Designing a nanobody against the Pam3 gp18 domain

The surface covered by this nanobody was a patch of strands and adjoining loops that included the target's N-terminus. The target was a cyanophage baseplate Pam3 plug gp18 domain-containing protein from Enterobacterales. All structures and binding outcomes here were predicted by computation, and none came from an assay.

Target sequence: MQFNEIPLSPDNQQFRVLLGDTTYTLRIIWRDAAGWIMDVMDSGGAALLSGVPLLTGVNLLRQYPQLGIDGALVVATDKGAPDEPTKTNLGTYSHLIFVQE

Starting nanobody: QVQLVESGGGMVQPGGSLRLSCAASGFTFSNYDFSWVRRAPGKGPEWVSTISGDGGTTDYADSVKGRFTISRDNAKNTLYLQMNSLKPEDTALYYCAKIDWSLTKVTLYWGQGTQVTVSS

The two are predicted to dock like this:
Amino acid sequence: MQFNEIPLSPDNQQFRVLLGDTTYTLRIIWRDAAGWIMDVMDSGGAALLSGVPLLTGVNLLRQYPQLGIDGALVVATDKGAPDEPTKTNLGTYSHLIFVQE
Amino acid sequence: QVQLVESGGGMVQPGGSLRLSCAASGFTFSNYDFSWVRRAPGKGPEWVSTISGDGGTTDYADSVKGRFTISRDNAKNTLYLQMNSLKPEDTALYYCAKIDWSLTKVTLYWGQGTQVTVSS
């Protein structure tokens, strides 16, 4: 088992990322009531997943096995940081990580 | 509650060796895979090595293969990283990480880290 960080900043952002064998576009947006929200699109911009909150303790891709991604997207927080990402600590004390067997 | 405490860091010259330890408590240690992860200054977490719960399977990042050895002592609830032939690029805060993996849940916990500094 190994893992790689997907670098984030505490900004609304959109970028391409390789997950397994396929490149996706991730969009990360702060929503005041909901926190950091992830959308996943294909390379053509078609929505695949929308409205996925960045929360610890779960595989963020758990409801989308049809994508065929051999791995998990998880959120981890540093010891001493809040248990979920905050508006200002994304990428520094909270991290998005792709985990593979 | 899960507690992970790293130790054994320090300052060492290039080519030197250090052995890191991670003391674990609050759960059944042998049930879980463990990883070492490091964070160099100004960078995010970088995976270093993983060992299976029974110790039978190990894996390493290419940058440390042949120089670092992960091990565990399930009787002492302790994870180890033997680091040999250290280089300046190995300078980082080193964490042990507890990994839980299931079909729908992945939980990753870290300790506070132990600082390793490799400089002349």

Numbering ran sequentially along each chain, without an antibody scheme. The binder's framework supplied much of the starting interface: V37 and W47 rested on target F3, P45 met target E5 and H95, R39 formed a salt bridge with target D78, and W110 covered target A76, T77 and I97. Binder T50 in CDR2 and I99 in CDR3 held target M1. Each mutant was compared with the baseline, the best design up to that point.

In this binder, W101M was predicted to boost binding, and it became the baseline. The CDR3 tryptophan had lain against target G71, A72 and V99, whereas methionine only grazed target M1. Elsewhere, binder S35 reached target F3, and binder V106 gained a backbone hydrogen bond with target G57. Removing the rigid ring may have let the loop settle closer.

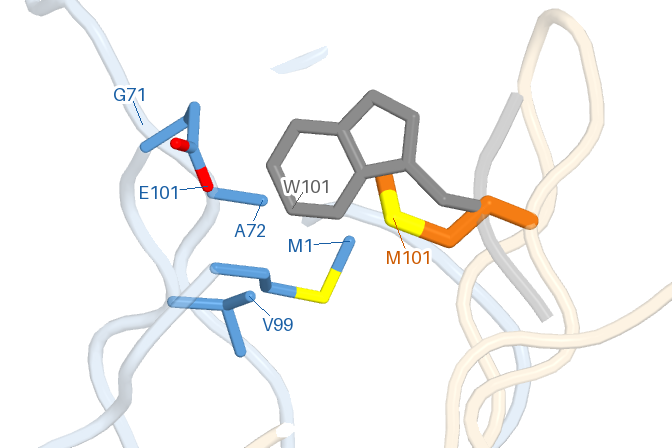
W101M, with the old side chain in gray, the new one in orange, and target M1, G71, A72, V99 and E101 in blue. Each close-up shows one of several predicted models, with close polar atoms joined by dashes; only those that persist from model to model count as bonds in the text.

When the binder took on V106L, its expected engagement was severely impaired, and the swap was dropped. This CDR3 valine had fitted against target N59 and V74 while its backbone bonded to target G57. With leucine, no reliable binding arrangement emerged, perhaps because the larger branched side chain crowded the paired backbones.

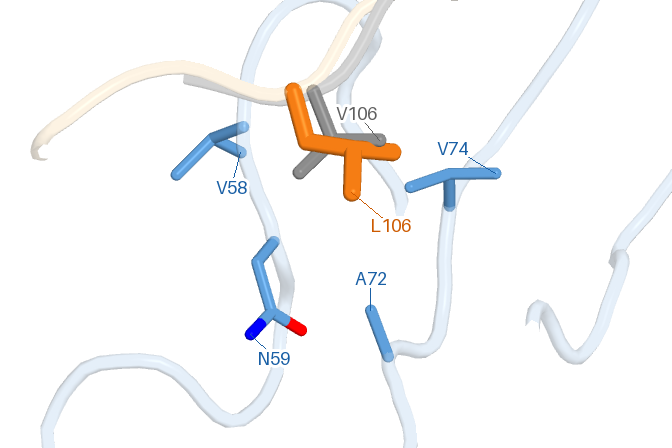
V106L beside target V58, N59, A72 and V74.

The computed binding call for T104D was a gain, and the swap was kept. Both residues made only glancing contact with target V58, N59 and R62, although binder T107 now leaned on target G57. A negative charge in CDR3 plausibly suited the nearby arginine, but no salt bridge appeared.

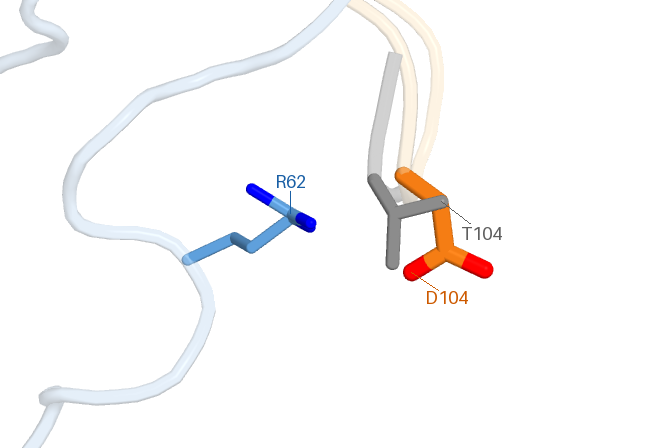
T104D near target R62.

For I99V+M101L, predicted binding deteriorated sharply relative to the baseline, which stood. Valine kept isoleucine's contact with target M1 and added target F3, while leucine pressed on target M1, which methionine had only brushed. Binder L108 gained target F3, but binder W110 lost target H95. These mixed changes did not explain so large a loss or single out either swap.

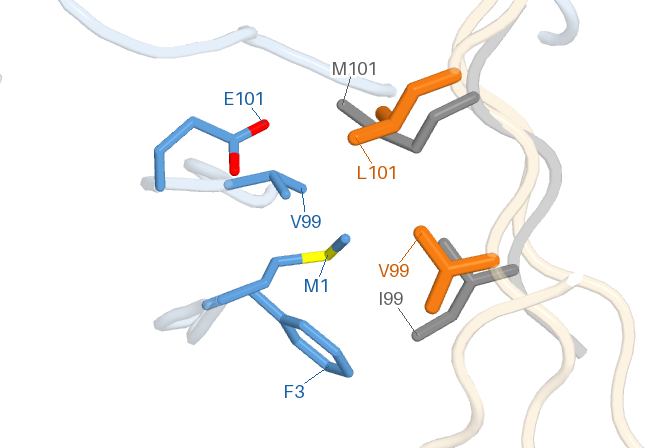
I99V+M101L with target M1, F3, V99 and E101.

With D33Y+Y109P, modelled binding came out far weaker than for the baseline, and the pair was discarded. Binder D33 in CDR1 had skimmed target M1, and binder Y109 in CDR3 had skimmed target K79. The mutant could not be placed with confidence. Added bulk at 33 or proline's backbone constraint beside binder W110 could have been responsible.

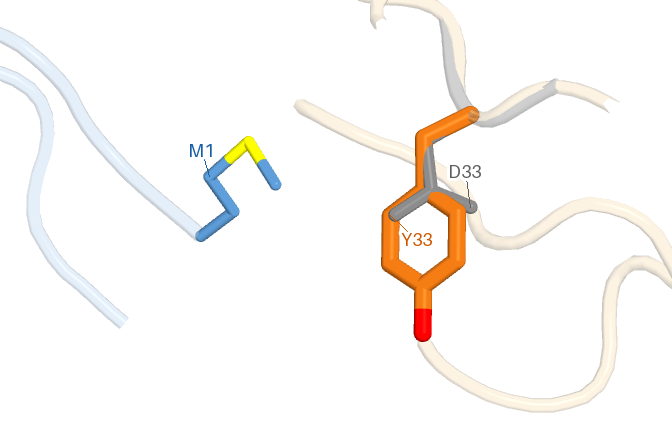
D33Y laid onto the earlier design's pose, near target M1.

In this binder, L103E+V106A raised predicted binding, and both swaps entered the baseline. Binder position 103 had no lasting target contact before or after. Alanine gave up valine's contact with target V74, but nestled against target V58 and N59 and made backbone hydrogen bonds with target G57 and V58. Binder M101 now reached target V74, and binder L108 reached target F3. The smaller residue may have made room for the methionine.

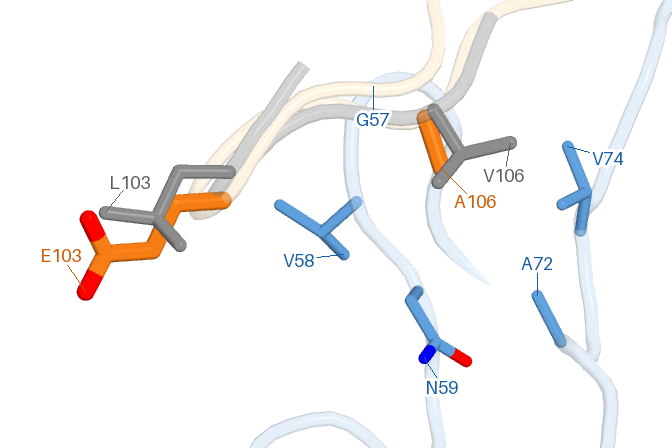
L103E+V106A with target G57, V58, N59, A72 and V74.

When the binder took on the reversal A106V, its predicted engagement was impaired, so alanine stayed. Valine retained the backbone bonds and regained target V74, but binder M101 lost that same residue. Because binder E103 remained, this mutant isolated a benefit of alanine, and it suggested that binder positions 101 and 106 competed for space over target V74.

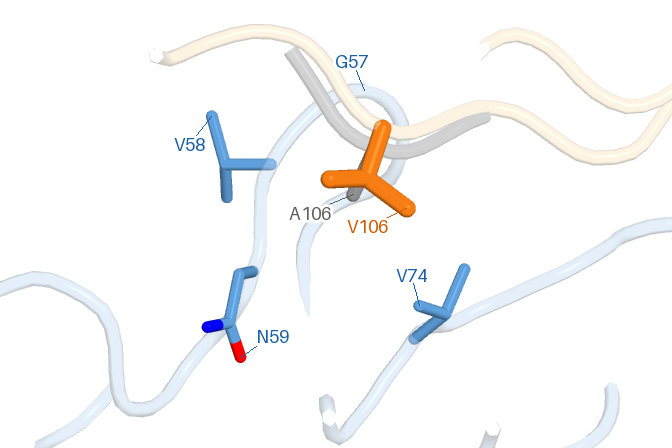
A106V beside target G57, V58, N59 and V74.

The modelled binding call for M101R+A106V was a heavy loss, and the baseline held. Methionine had touched target M1 and V74, and alanine had paired with the target loop, but the mutant found no dependable pose. Since A106V alone had cost less, placing charged arginine on a nonpolar patch probably added to the damage.

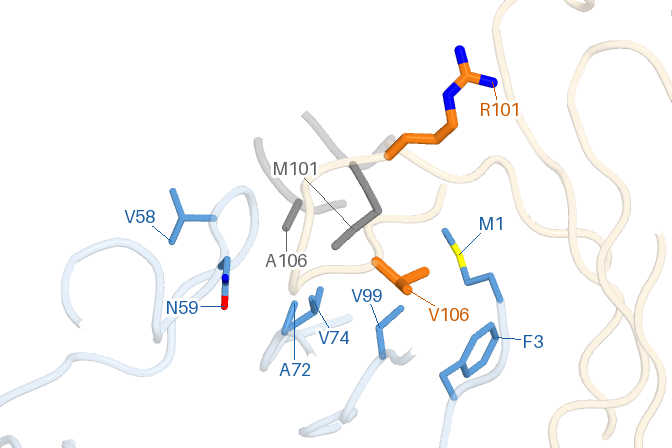
M101R+A106V laid onto the earlier design's pose, with target M1, F3, V58, N59, A72, V74 and V99.

For T50L+Y109T, computed binding fell far below the baseline, and neither swap was kept. Leucine still touched target M1 but, lacking a hydroxyl, lost threonine's hydrogen bond to its backbone. Binder Y109 had hydrogen-bonded to target K79 in this baseline, whereas the shorter threonine made no stable contact. Either missing bond could have mattered, as could the lost bond from binder R39 to target T92.

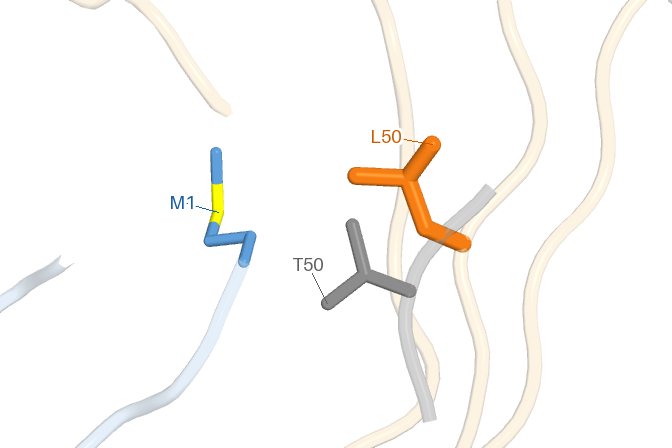
T50L next to target M1.

With K105E+A106V, predicted binding came out much weaker, leaving the baseline in place. Lysine and glutamate at this CDR3 position both merely brushed target G57. Valine preserved the backbone bonds, but binder M101 again lost target V74. The contacts did not explain why the pair fared worse than A106V alone.

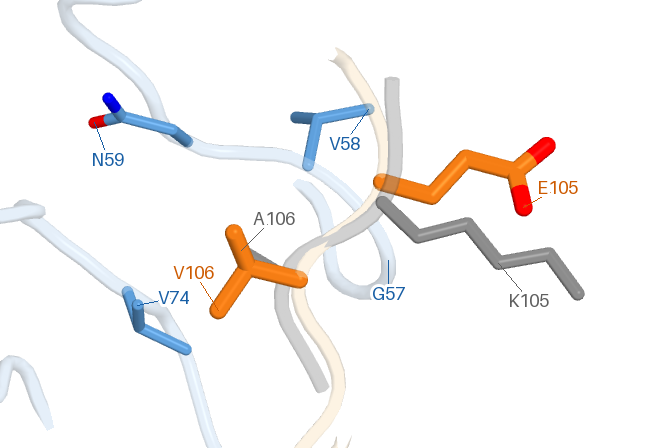
K105E+A106V with target G57, V58, N59 and V74.

In this binder, D33S greatly reduced predicted binding and was rejected. Serine lost aspartate's faint contact with target M1, and CDR3 contacts shifted: binder M101 traded target V74 for A72, while binder A106 and T107 stopped resting on target V58 and G57, respectively. The aspartate may have helped to position CDR3 indirectly.

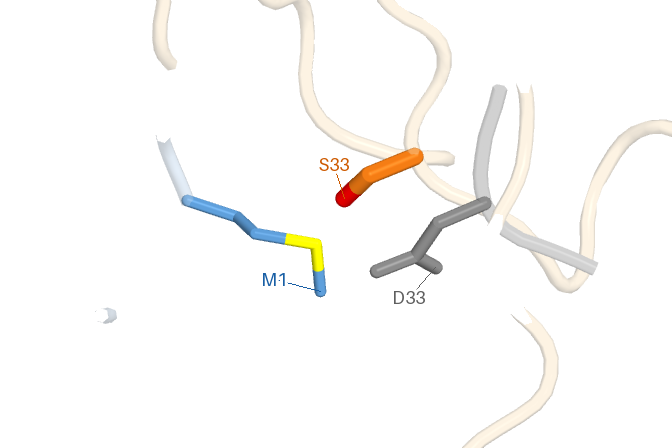
D33S near target M1.

When the binder took on T107L, its modelled engagement was badly impaired, so threonine stayed. Both side chains lay against target G57. With leucine, however, binder A106 lost its backbone bond to target V58, binder M101 lost target V74, and binder R39 lost its bond to target T92. A bulky nonpolar group here seemed to disturb the wider fit.

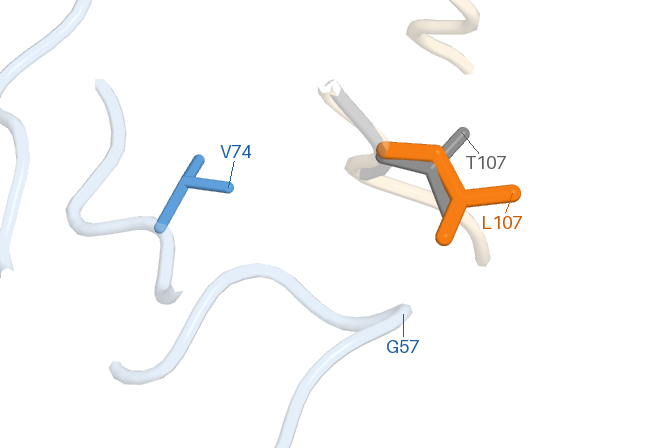
T107L beside target G57 and V74.

The predicted binding call for L108I was essentially no change, and the baseline kept leucine. Isoleucine held on to target I97 and exchanged target F3 for V74. One hydrophobic contact apparently made up for the other.

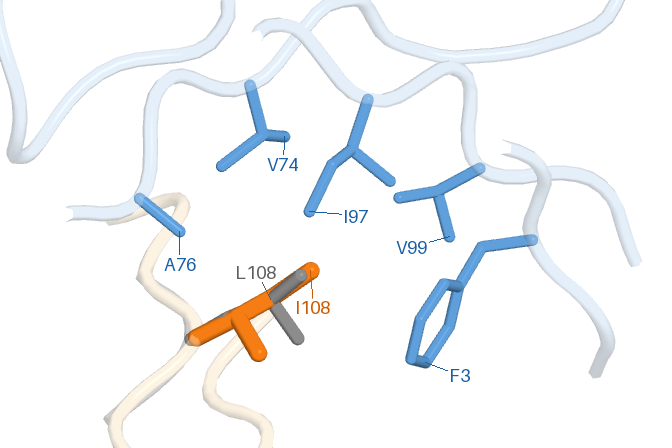
L108I among target F3, V74, A76, I97 and V99.

For I99V alone, expected binding deteriorated steeply, and the baseline was unchanged. Valine touched target M1 and F3, where isoleucine had touched only M1, but binder M101, A106 and T107 lost their packing against target V74, V58 and G57, respectively. Isoleucine's extra carbon may have supported the shape of CDR3, which could also account for the earlier I99V+M101L result.

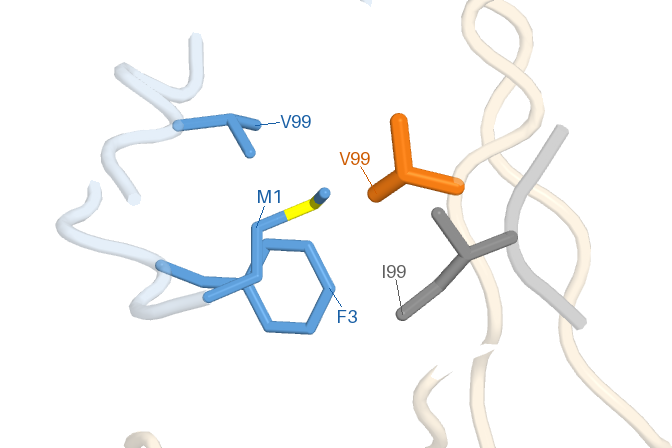
I99V with target M1, F3 and V99.

With K105E+T107Q, computed binding came out stronger than for the baseline, and both swaps were carried forward. Binder position 105 still only grazed target G57. Glutamine lightly touched target G57 and V74, where threonine had sat firmly on G57. These contacts did not explain the gain, and neither swap was tested alone. Polar glutamine may have suited this edge better than leucine had.

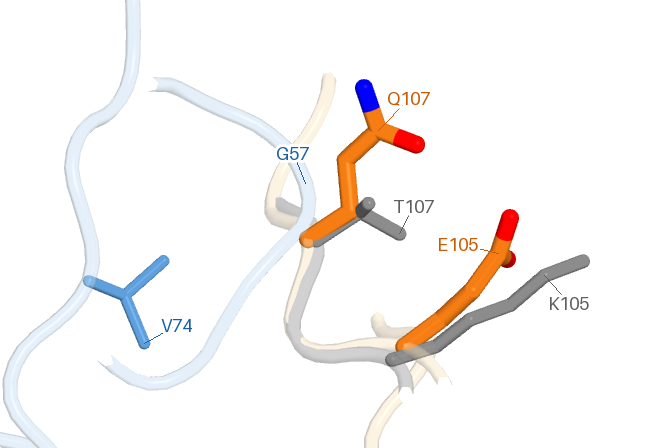
K105E+T107Q near target G57 and V74.

In this binder, D59I+A106I cut predicted binding drastically and was set aside. Binder D59 in CDR2 had scarcely reached target M1, while alanine had bonded to the backbone of target G57 and V58. No trustworthy pose remained. Crowding at 106 would fit the earlier valine and leucine results, although the other swap could also have contributed.

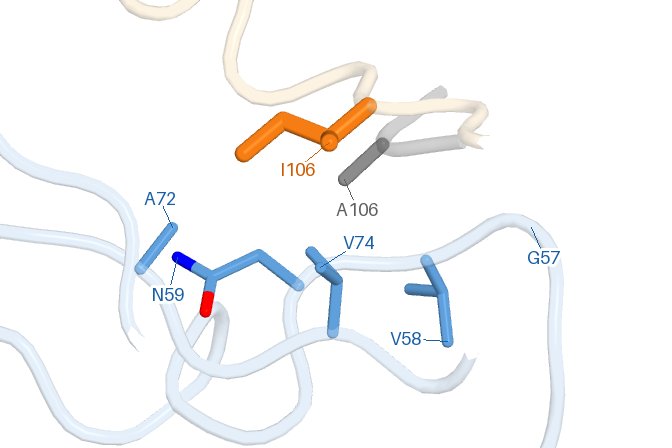
A106I with target G57, V58, N59, A72 and V74.

When the binder took on A106K+Y109E, its expected engagement was impaired, and the baseline stood. Lysine kept alanine's backbone bonds and its contacts with target V58 and N59, but binder M101 lost target V74. Glutamate lost tyrosine's slight contact with target K79. Flexible lysine may have been easier to accommodate than leucine or isoleucine, though the paired swaps left that uncertain.

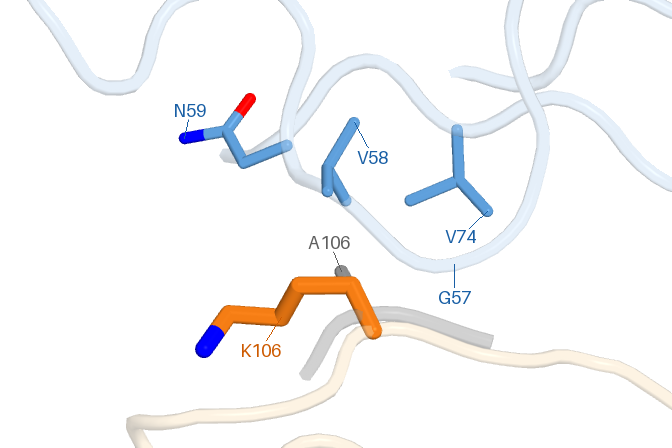
A106K beside target G57, V58, N59 and V74.

The computed binding call for D59F was a large loss, so aspartate stayed. Phenylalanine lacked even aspartate's light touch on target M1. Binder R39 switched its salt bridge from target D78 to E5 and lost its bond to target T92, while binder S35 left target F3. The framework seemed to have shifted into a less favorable position.

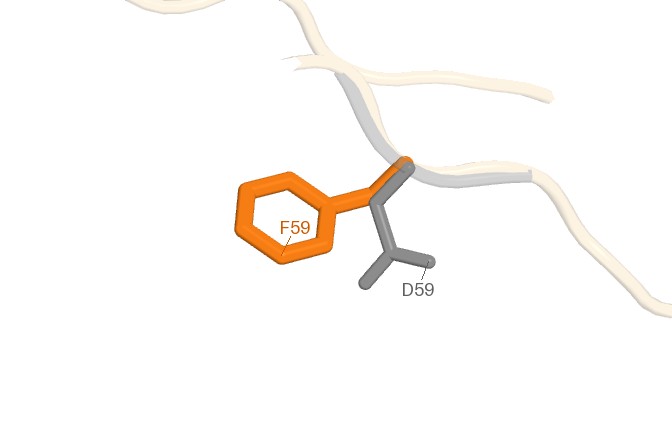
D59F, with the old binder laid onto the new pose and no target residue close enough to draw.

For D59L+I99V, predicted binding deteriorated greatly, and the mutant was dropped. Both original residues had faced target M1, isoleucine closely and aspartate marginally, and the mutant had no convincing placement. I99V had already been costly alone, so the share due to D59L remained unknown.

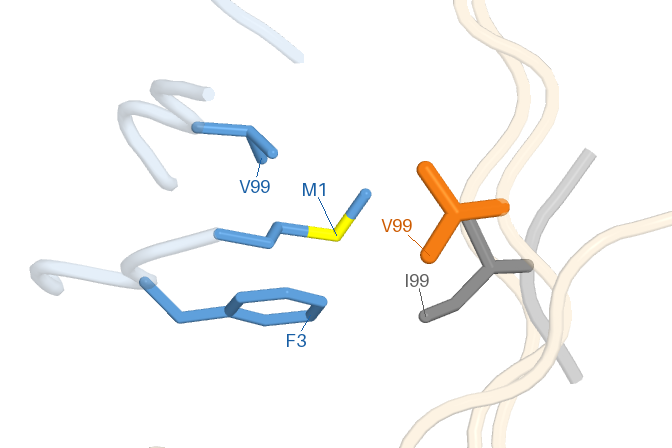
I99V beside target M1, F3 and V99.

The best design overall carried W101M+L103E+T104D+K105E+V106A+T107Q, all in CDR3. It was predicted to bind far better than the starting nanobody, and its interface was modelled with confidence.

Final sequence: QVQLVESGGGMVQPGGSLRLSCAASGFTFSNYDFSWVRRAPGKGPEWVSTISGDGGTTDYADSVKGRFTISRDNAKNTLYLQMNSLKPEDTALYYCAKIDMSEDEAQLYWGQGTQVTVSS

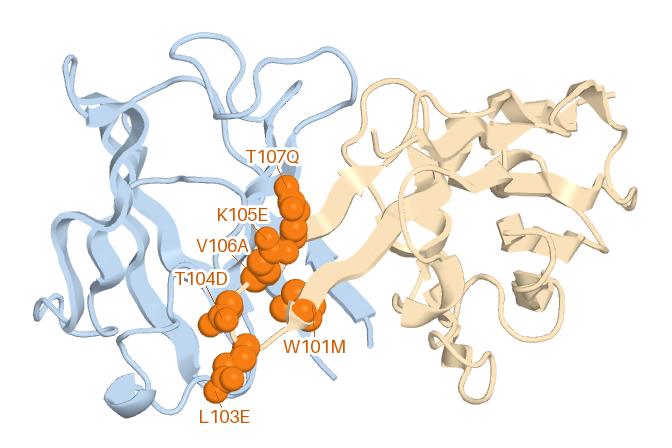
The whole final complex, with the target in pale blue, the binder in pale orange, and side chains that differ from the start as orange spheres.

The predictions favored a binder that covered the target's nonpolar patch and secured it with polar bonds. Binder S35, V37, W47 and L108 gathered around target F3, and binder P45 and W110 met target H95. Binder R39 supplied a positive charge for target D78, and binder T50 a hydroxyl for the backbone of target M1.

Within the binder's CDR3, they favored isoleucine at 99, flexible nonpolar methionine at 101, and leucine or isoleucine at 108. At 106 they favored small alanine, which paired with the backbone of target G57 and V58 and seemed to leave target V74 open to binder M101. Aspartate was preferred at 104, near target R62, whereas binder E103, E105 and Q107 had support only from paired swaps.

The changes to avoid, by these predictions, were enlarging binder position 106, shortening 99, placing leucine at 107, and putting tryptophan or probably arginine at 101. Binder D33 and D59 were also best retained, even though they hardly touched the target.